Client: Which surface of the target does this nanobody cover? The target is a Fis family transcriptional regulator from Paraburkholderia, possibly only one domain of it. Residues are numbered straight along each chain, not by an antibody scheme.
Target sequence: MLRKKFSPPTPLPHRSARLRAIDQSPLPKEELLRLALRYHFALRWLDSDDGQLEHFVLLAQHFMIARSLCRLGCQQIPETTLADADAAISAWTNKGIQTGVFRVDRAAFDAIQAFLLAHDEQLRTASRAAVSVALADLAEMRQKAVENNAQPHSPLPAKMPEISAAGRS
Starting nanobody: QVKLQESGGGLVQPGESLTLSCAVSVRLDGILSLGWYRQAPGKQREMVASIGIYGMTDYLDSVKGRFTVSRDNTKNTVKLQMNSLKPEDTAIYYCNARTVGDDSIANYWGQGTQVTVSS

Backbone model:
Amino acid sequence: MLRKKFSPPTPLPHRSARLRAIDQSPLPKEELLRLALRYHFALRWLDSDDGQLEHFVLLAQHFMIARSLCRLGCQQIPETTLADADAAISAWTNKGIQTGVFRVDRAAFDAIQAFLLAHDEQLRTASRAAVSVALADLAEMRQKAVENNAQPHSPLPAKMPEISAAGRS
Amino acid sequence: QVKLQESGGGLVQPGESLTLSCAVSVRLDGILSLGWYRQAPGKQREMVASIGIYGMTDYLDSVKGRFTVSRDNTKNTVKLQMNSLKPEDTAIYYCNARTVGDDSIANYWGQGTQVTVSS
Repeated sequence: MLRKKFSPPTPLPHRSARLRAIDQSPLPKEELLRLALRYHFALRWLDSDDGQLEHFVLLAQHFMIARSLCRLGCQQIPETTLADADAAISAWTNKGIQTGVFRVDRAAFDAIQAFLLAHDEQLRTASRAAVSVALADLAEMRQKAVENNAQPHSPLPAKMPEISAAGRS
Repeated sequence: QVKLQESGGGLVQPGESLTLSCAVSVRLDGILSLGWYRQAPGKQREMVASIGIYGMTDYLDSVKGRFTVSRDNTKNTVKLQMNSLKPEDTAIYYCNARTVGDDSIANYWGQGTQVTVSS
């Protein structure tokens, strides 16, 4: 618990100063461990025959959280590490969506692992407040596009009638 | 909401060039990937080009070397430069943005712009 702080004008100390001190503290170690196990295991699943889209989703979520934490002034991740992870996650997610097989090759594994190791330290040192902002940024982009995505622009059925462009206005 | 608006389509002769542009209603730094898809009548929609946050690109094999995707984060735009156009490039071209949701990949689509390459 941080000491109560008085400043001019001299306000009464109150519970919000204690709560702000908690907000500046790091995540609890057990919570950090739970998060790290989830995203490190997601990468391990993608190094096996049992990878699924959900494993790429989790990695992409942490990639976006990491970028938000960098923008907030938390521990920086080298730009080359971020760029290599971006390429690996994006390319292999696209391949998985196209083929139904969710895996990474050795180079992609190494690129994503390097990012996750840097992200471990970033989360360990970030404040709860910073993590909350990063999570809010992520949540803003959540399911809204899925709702829009129900429109006719989705992939068409495998078999469709031949359609003539003639006669269109 | 992420809204996408394509422009730059039209009718051209084989071998000519077009530049498609897509205006995005939000900052691009919150978008996992951007790209272009196309759909010809009676065919499945196919990915043409994509670009990640840090500029790494991927292309459909049949357009490699002819098409170039780029992003401009300051103008919130994505462009597709199409050179050496062929009749088989005739399609409606859609801008696509992907974000990550709570348990899925979320897609945003534009309304599309027609590209017609006639002989």

Consultant: It covers a mostly helical face. In CDR2, I53 lies against the target's F63, M64 and R67, while Y54 reaches F63, R67, L82, A83 and D86. CDR3 covers V57, A60, Q61, R142 and A145, and CDR1 adds contacts at A60 and R67. The surface is therefore greasy in patches, with charged residues between them. Everything said here about structure or binding comes from computer prediction, not measurement, so whether any of these designs really binds is unknown.

Client: Trial 1 makes G30D/M56T/D102E/I105L on the starting design. G30 has only slight contact with M64 and M141, M56 touches A87, and I105 touches V57. D102 forms a salt bridge with R142 and a backbone hydrogen bond to Q61. What happens?

Consultant: The variant ranks higher and becomes the current lead, so all four mutations are carried forward. L105 now reaches I163 as well as V57, and T56 stays on A87. E102 keeps the backbone bond to Q61 but loses the salt bridge. The nanobody also settles slightly differently on the target. With four changes together, the gain can't be assigned to any one of them.

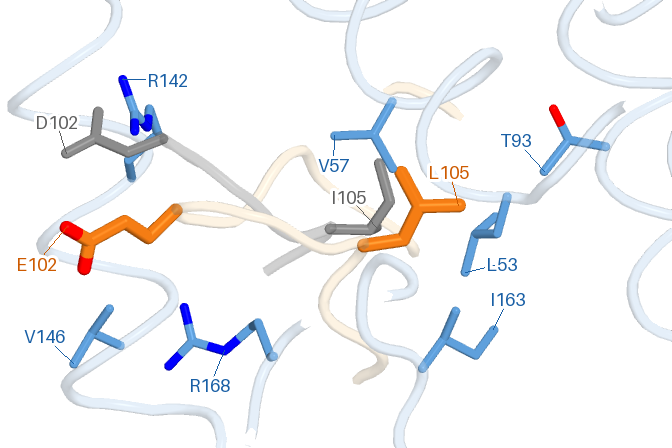
I105L and D102E near the target's L53, V57, R142 and I163, with old side chains gray, new ones orange and target residues blue. Each close-up shows one of several predicted models, with close polar atoms joined by dashes; the text counts only contacts that most of the models share.

Client: Trial 2 puts I53E/G101E/L105I/Y108A on that lead. I53 sits on M64 and R67 with a backbone hydrogen bond to D86, G101 is close to Q61, R142 and A145, L105 covers V57 and I163, and Y108 rests on N148.

Consultant: Predicted binding is greatly reduced, and the lead stays. The model finds no reliable placement, so there are no new contacts to interpret. One likely contributor is the acidic E53, which would replace a greasy side chain close to the acidic D86.

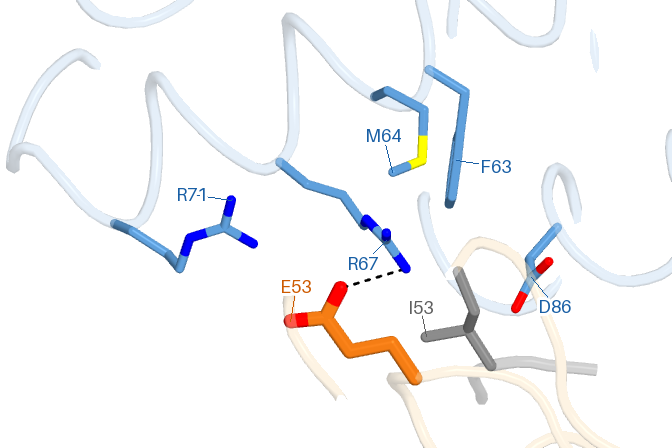
I53E beside the target's F63, M64, R67, R71 and D86.

Client: Trial 3 is a single mutation, S104T. In the current lead, S104 rests against S164.

Consultant: Predicted binding is essentially unchanged, so the lead stays as it is. T104 turns to P152 instead, V100 picks up L138, and Y37 lets go of M160. The likely reading is that one small polar residue has replaced another, with contacts traded rather than added.

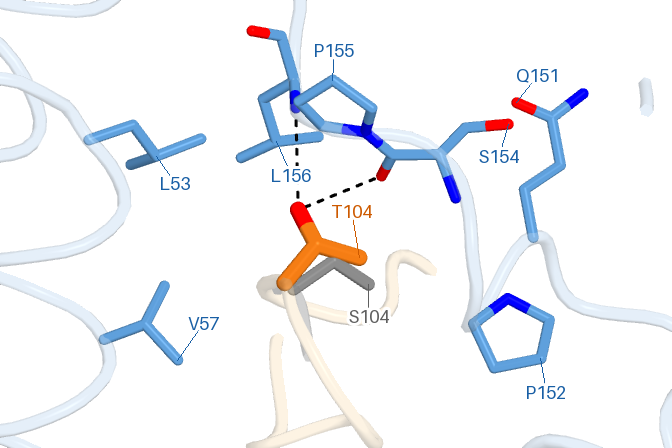
S104T with the target's L53, V57, Q151, P152 and L156.

Client: Trial 4 tries S33V/T56Y/T99L/N107Q. S33 has no steady partner, T56 touches A87, T99 only brushes A145, and N107 is loosely near Q151 and I163.

Consultant: By the model, this version is more likely to bind. It becomes the current lead, with all four mutations kept. Y56 now covers A91 as well as A87, while V33, L99 and Q107 make only light contacts. The larger aromatic ring at 56 probably suits this alanine-lined patch, though the trial doesn't isolate it.

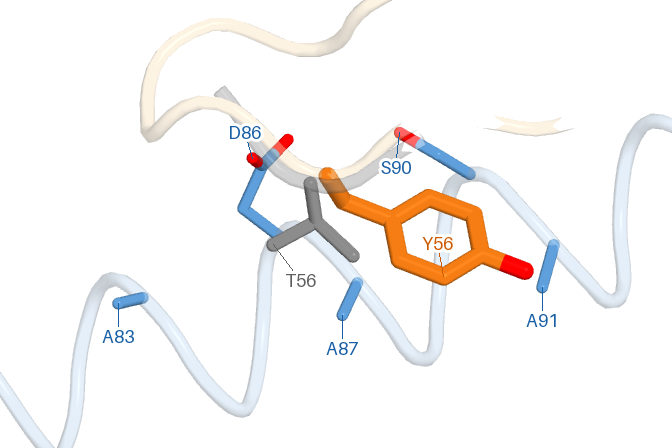
T56Y over the target's A83, D86, A87, S90 and A91.

Client: Trial 5 makes D29E/D30K/D58I/D103I. D29 holds R67 through a backbone hydrogen bond. The other three have only passing contacts: D30 with M64 and M141, D58 with N94, and D103 with V57.

Consultant: It ranks far lower, and the lead is unchanged. E29 keeps the bond to R67 and K30 gains M141, but Y54 loses its hydrogen bond to R67 and L105 loses L53. Three acidic side chains disappear next to a surface that carries R67, R142 and K144, so a poorer charge match is a plausible cause. The four mutations can't be separated.

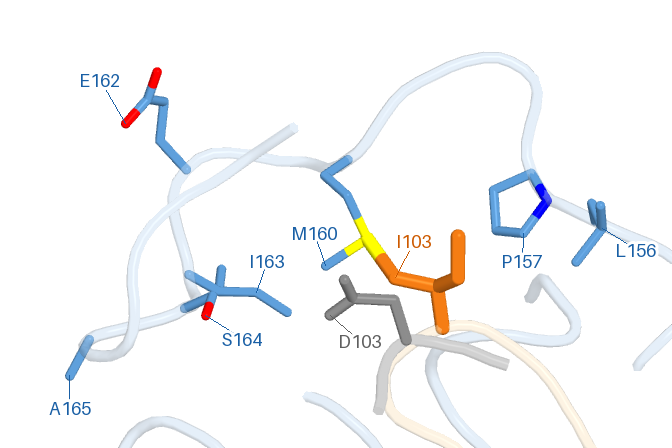
D103I near the target's L156, P157, M160, I163 and S164.

Client: Trial 6 is Y54A alone. Y54 covers F63, R67, E79, L82, A83 and D86, with a hydrogen bond to R67 and a backbone one to D86.

Consultant: Predicted binding is greatly reduced, and here a single mutation is responsible. A54 keeps the backbone bond and some contact with D86, but nearly everything else goes. I53 gains F63, which evidently doesn't compensate. The loss of a large aromatic side chain is the likely reason.

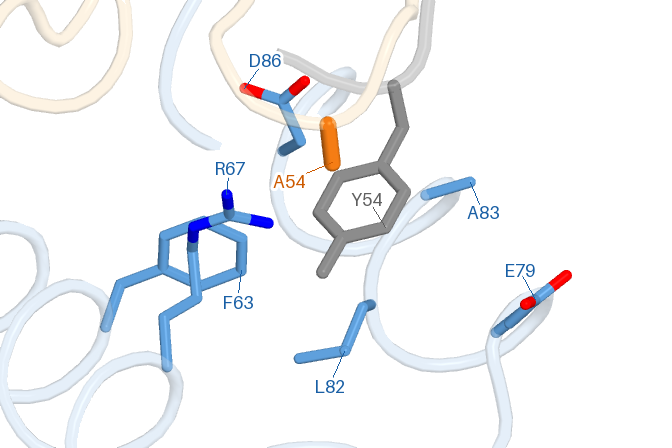
Y54A at the pocket formed by the target's F63, R67, E79, L82, A83 and D86.

Client: Trial 7 makes a gentler change at the same place, Y54F. The ring stays and only the hydroxyl goes. The tyrosine's contacts are those just described.

Consultant: It ranks lower, though the drop is smaller than with alanine, and the lead stays. F54 still covers F63, L82, A83 and D86 and keeps the backbone bond. It loses R67, including the hydrogen bond, and E79. The ring seems to supply much of the value, with the polar hydroxyl adding to it.

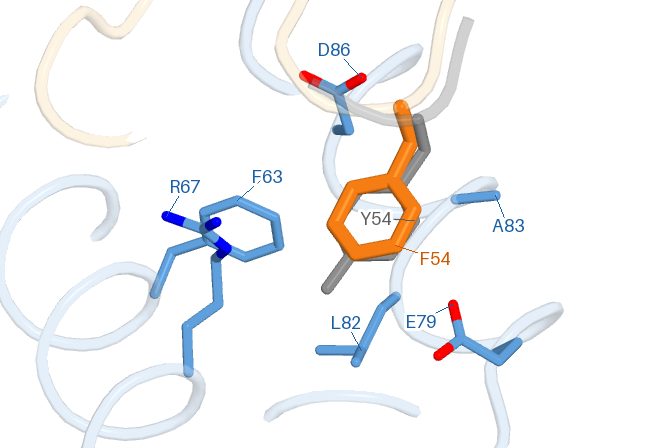
Y54F against the target's F63, R67, E79, L82, A83 and D86.

Client: Trial 8 returns to S104T, now on the newer lead, where S104 lies loosely near V57.

Consultant: This time the mutation ranks higher and is carried forward in a new current lead. T104 itself gains only light contact with L53. Elsewhere, M47 reaches N94, R98 hydrogen-bonds to T93, and L105 touches T93. The same change made no difference in trial 3, so its benefit appears to depend on the surrounding residues.

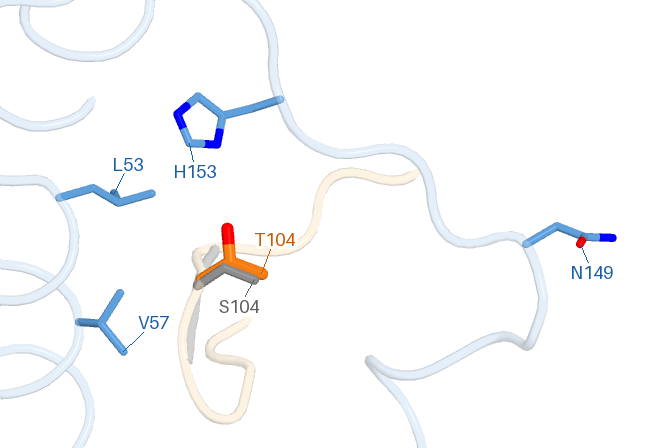
S104T near the target's L53, V57, N149 and H153.

Client: Trial 9 combines L32N/Y59L/L99G/Y108M. L32 sits on A60 and M64, and L99 on A145. Y108 touches A145 and its side chain hydrogen-bonds to that residue's backbone. Y59 has no steady contact.

Consultant: The variant is much less likely to bind, by the model, and the lead stays. No dependable placement emerges. L32N and L99G both remove greasy side chains from greasy spots, which may explain part of the loss, but the four effects are tangled.

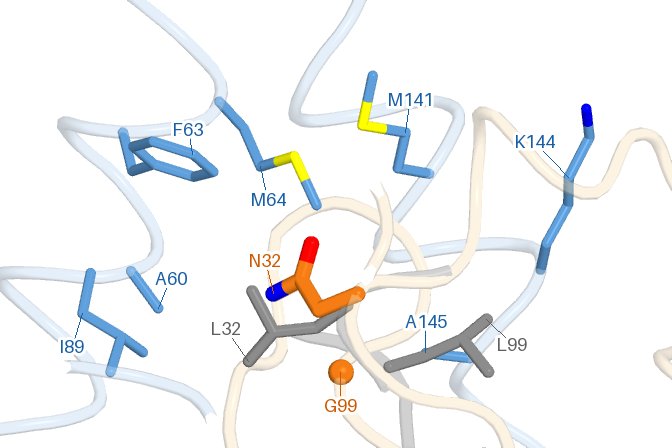
L32N and L99G laid onto the earlier design's pose, near the target's A60, M64, M141 and A145.

Client: Trial 10 repeats Y54A on the current lead. Y54 now covers F63, E79, L82, A83 and D86, and keeps its backbone bond to D86.

Consultant: Again it ranks far lower, and the lead holds. A54 keeps L82, D86 and the backbone bond, but the nanobody moves. D29 loses its bond to R67, V33 loses S90, and M47 loses N94. As before, the missing aromatic bulk is the probable cause.

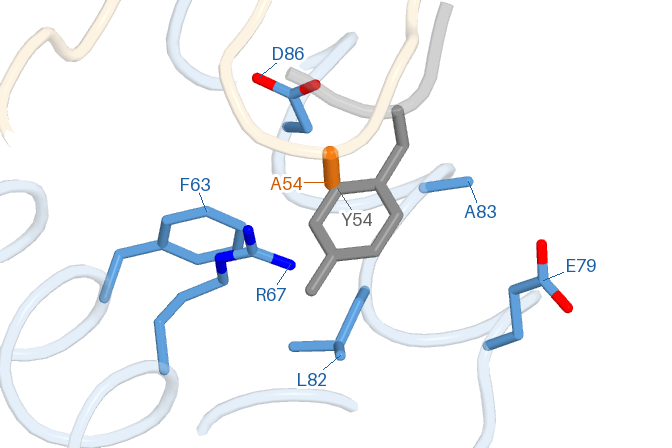
Y54A in the later lead, with the target's F63, E79, L82, A83 and D86.

Client: Trial 11 trims I53 to valine, I53V. I53 lies on M64 and R67, with a backbone hydrogen bond to D86.

Consultant: Predicted binding is reduced, and the lead is kept. V53 retains R67 and the backbone bond and gains F63, but loses M64. Contacts from V33 to S90, M47 to N94 and R98 to T93 also vanish. Valine is just as greasy but smaller, so size probably matters here.

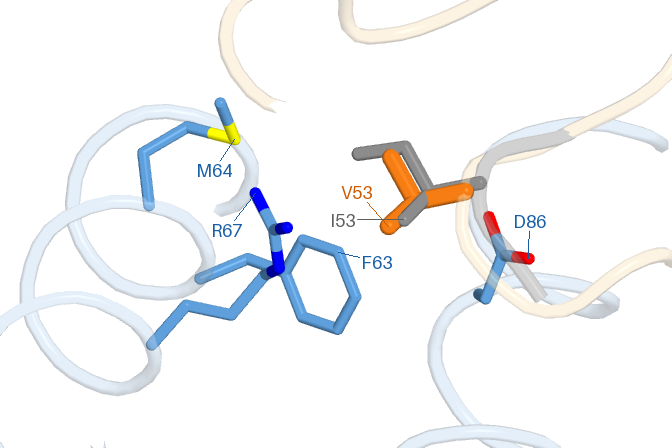
I53V beside the target's F63, M64, R67 and D86.

Client: Trial 12 restores four starting residues with D30G/E102D/T104S/Q107N. D30 touches M141 and forms a salt bridge with K144, and E102 has its backbone bond to Q61. T104 is loosely near L53 and V57, and Q107 near I97.

Consultant: It ranks lower, so the lead keeps its residues. D102 regains the salt bridge with R142, N107 finds M160, and Y108 bonds to N148. G30, however, gives up the salt bridge with K144, and V33, M47 and R98 each lose a contact. Losing the acid at 30 may matter, but the trial doesn't isolate it.

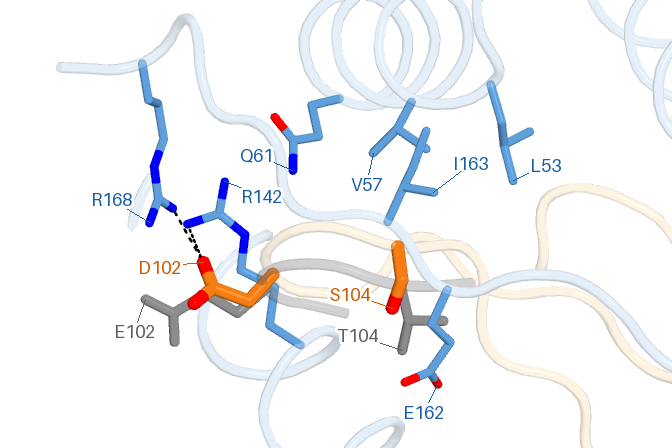
E102D and T104S near the target's L53, V57, Q61, R142 and I163.

Client: Trial 13 is G52N alone. G52 only grazes D86 and S90.

Consultant: Predicted binding falls sharply, and the lead stays. N52 does gain a hydrogen bond and closer contact with D86, yet the nanobody shifts, and L32 loses A60, V33 loses S90 and M47 loses N94. The extra side chain is probably too bulky for this spot, so a new bond doesn't guarantee a better design.

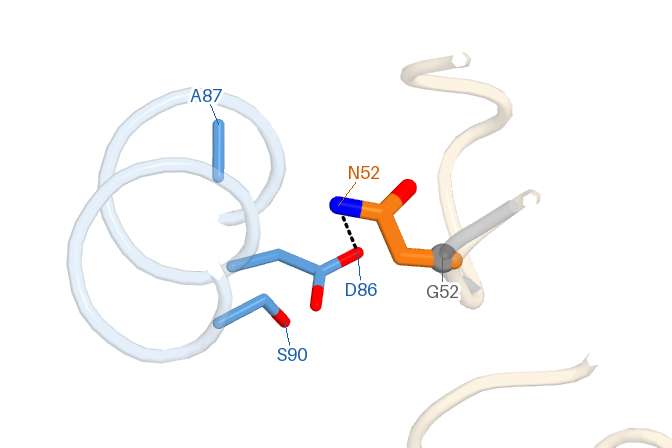
G52N facing the target's D86, A87 and S90.

Client: Trial 14 makes G52L/Y56N/R98D/Y108V. G52 is as before, and Y56 covers A87, S90 and A91. R98 hydrogen-bonds to T93 and N94 and lies on I97, while Y108 holds A145.

Consultant: It ranks far lower, with no trustworthy placement, and nothing is carried forward. Bulk at 52 would fit the previous result, but three other contact residues change too, so the blame can't be divided.

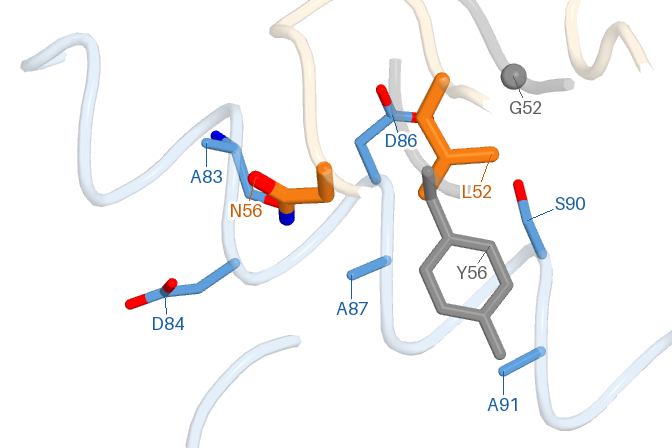
Y56N and G52L near the target's A83, D86, A87, S90 and A91.

Client: Trial 15 tries Y54F/Y56G/T104S/Q107N. Y54 and Y56 have the contacts already given, T104 is lightly near L53 and V57, and Q107 near I97.

Consultant: The variant is less likely to bind, by the model, so the lead remains. F54 keeps F63, L82 and D86 and touches R67, but loses E79 and A83. G56 has only a backbone bond to D86. Q1 and D29 find new partners in N148 and R71, while M47, S50 and D58 all lose N94. Less aromatic surface at 56 is a likely contributor, among several.

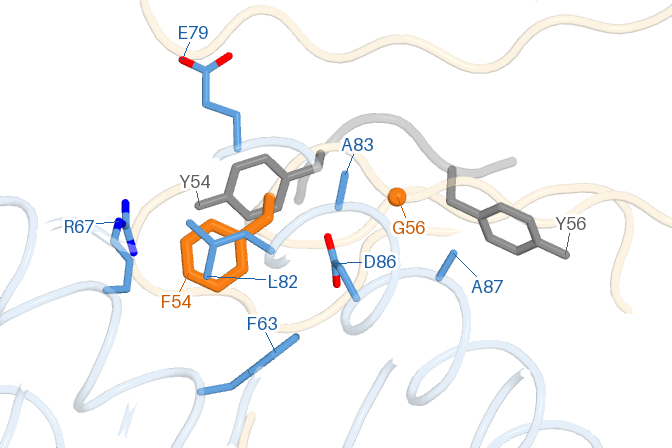
Y54F and Y56G over the target's F63, L82, A83, D86 and A87.

Client: Trial 16 makes L32K/I53V/L99I/G101R. L32 sits on A60 and M64, I53 on M64 and R67, and L99 on A145. G101 has a backbone hydrogen bond to Q61.

Consultant: Predicted binding is greatly reduced, again without a reliable placement, and the lead stands. I53V alone costs less, so the other mutations probably add to the damage. Two new positive charges near R67, R142 and K144 are a plausible reason.

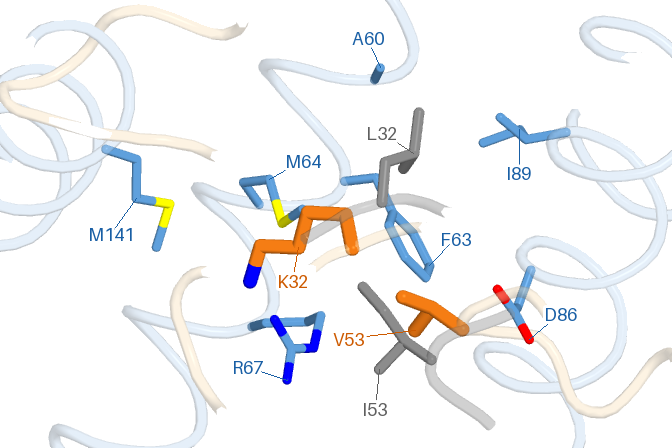
L32K and I53V laid onto the earlier design's pose, near the target's A60, F63, M64, R67 and D86.

Client: Which design ends up best overall?

Consultant: The lead from trial 8, which ranks far higher than the start. It carries G30D/S33V/M56Y/T99L/D102E/S104T/I105L/N107Q.
Final design: QVKLQESGGGLVQPGESLTLSCAVSVRLDDILVLGWYRQAPGKQREMVASIGIYGYTDYLDSVKGRFTVSRDNTKNTVKLQMNSLKPEDTAIYYCNARLVGEDTLAQYWGQGTQVTVSS

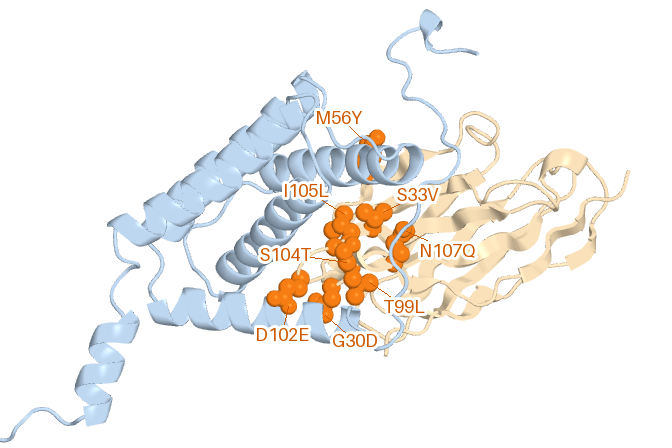
The whole final complex, with the target pale blue, the nanobody pale orange and side chains that differ from the start as orange spheres.

Client: What does this target want from a binder?

Consultant: The predictions favor a large aromatic at 54, ideally tyrosine, over F63, L82, A83 and D86. This is the best-supported lesson, since alanine fails badly in two backgrounds and phenylalanine falls short. They also favor isoleucine at 53 over the smaller valine, and glycine at 52, where asparagine alone is very costly.

The rest is less certain, because the mutations came in groups. Tyrosine at 56 appears to suit A87, S90 and A91, and leucines at 32, 99 and 105 suit the greasy spots around A60, A145 and V57. An acid at 30 seems to suit K144, and lysine there looks unfavorable. Glycine at 101, R98 and Y108 are best left alone, as every trial that changes them ranks far lower. At 102, glutamate appears in the best design even without D102's salt bridge to R142. Threonine at 104 helps only in the later background.

What to avoid, by these predictions, is shrinking the side chains at 53 and 54, adding bulk at 52, or placing new positive charge near R67, R142 and K144.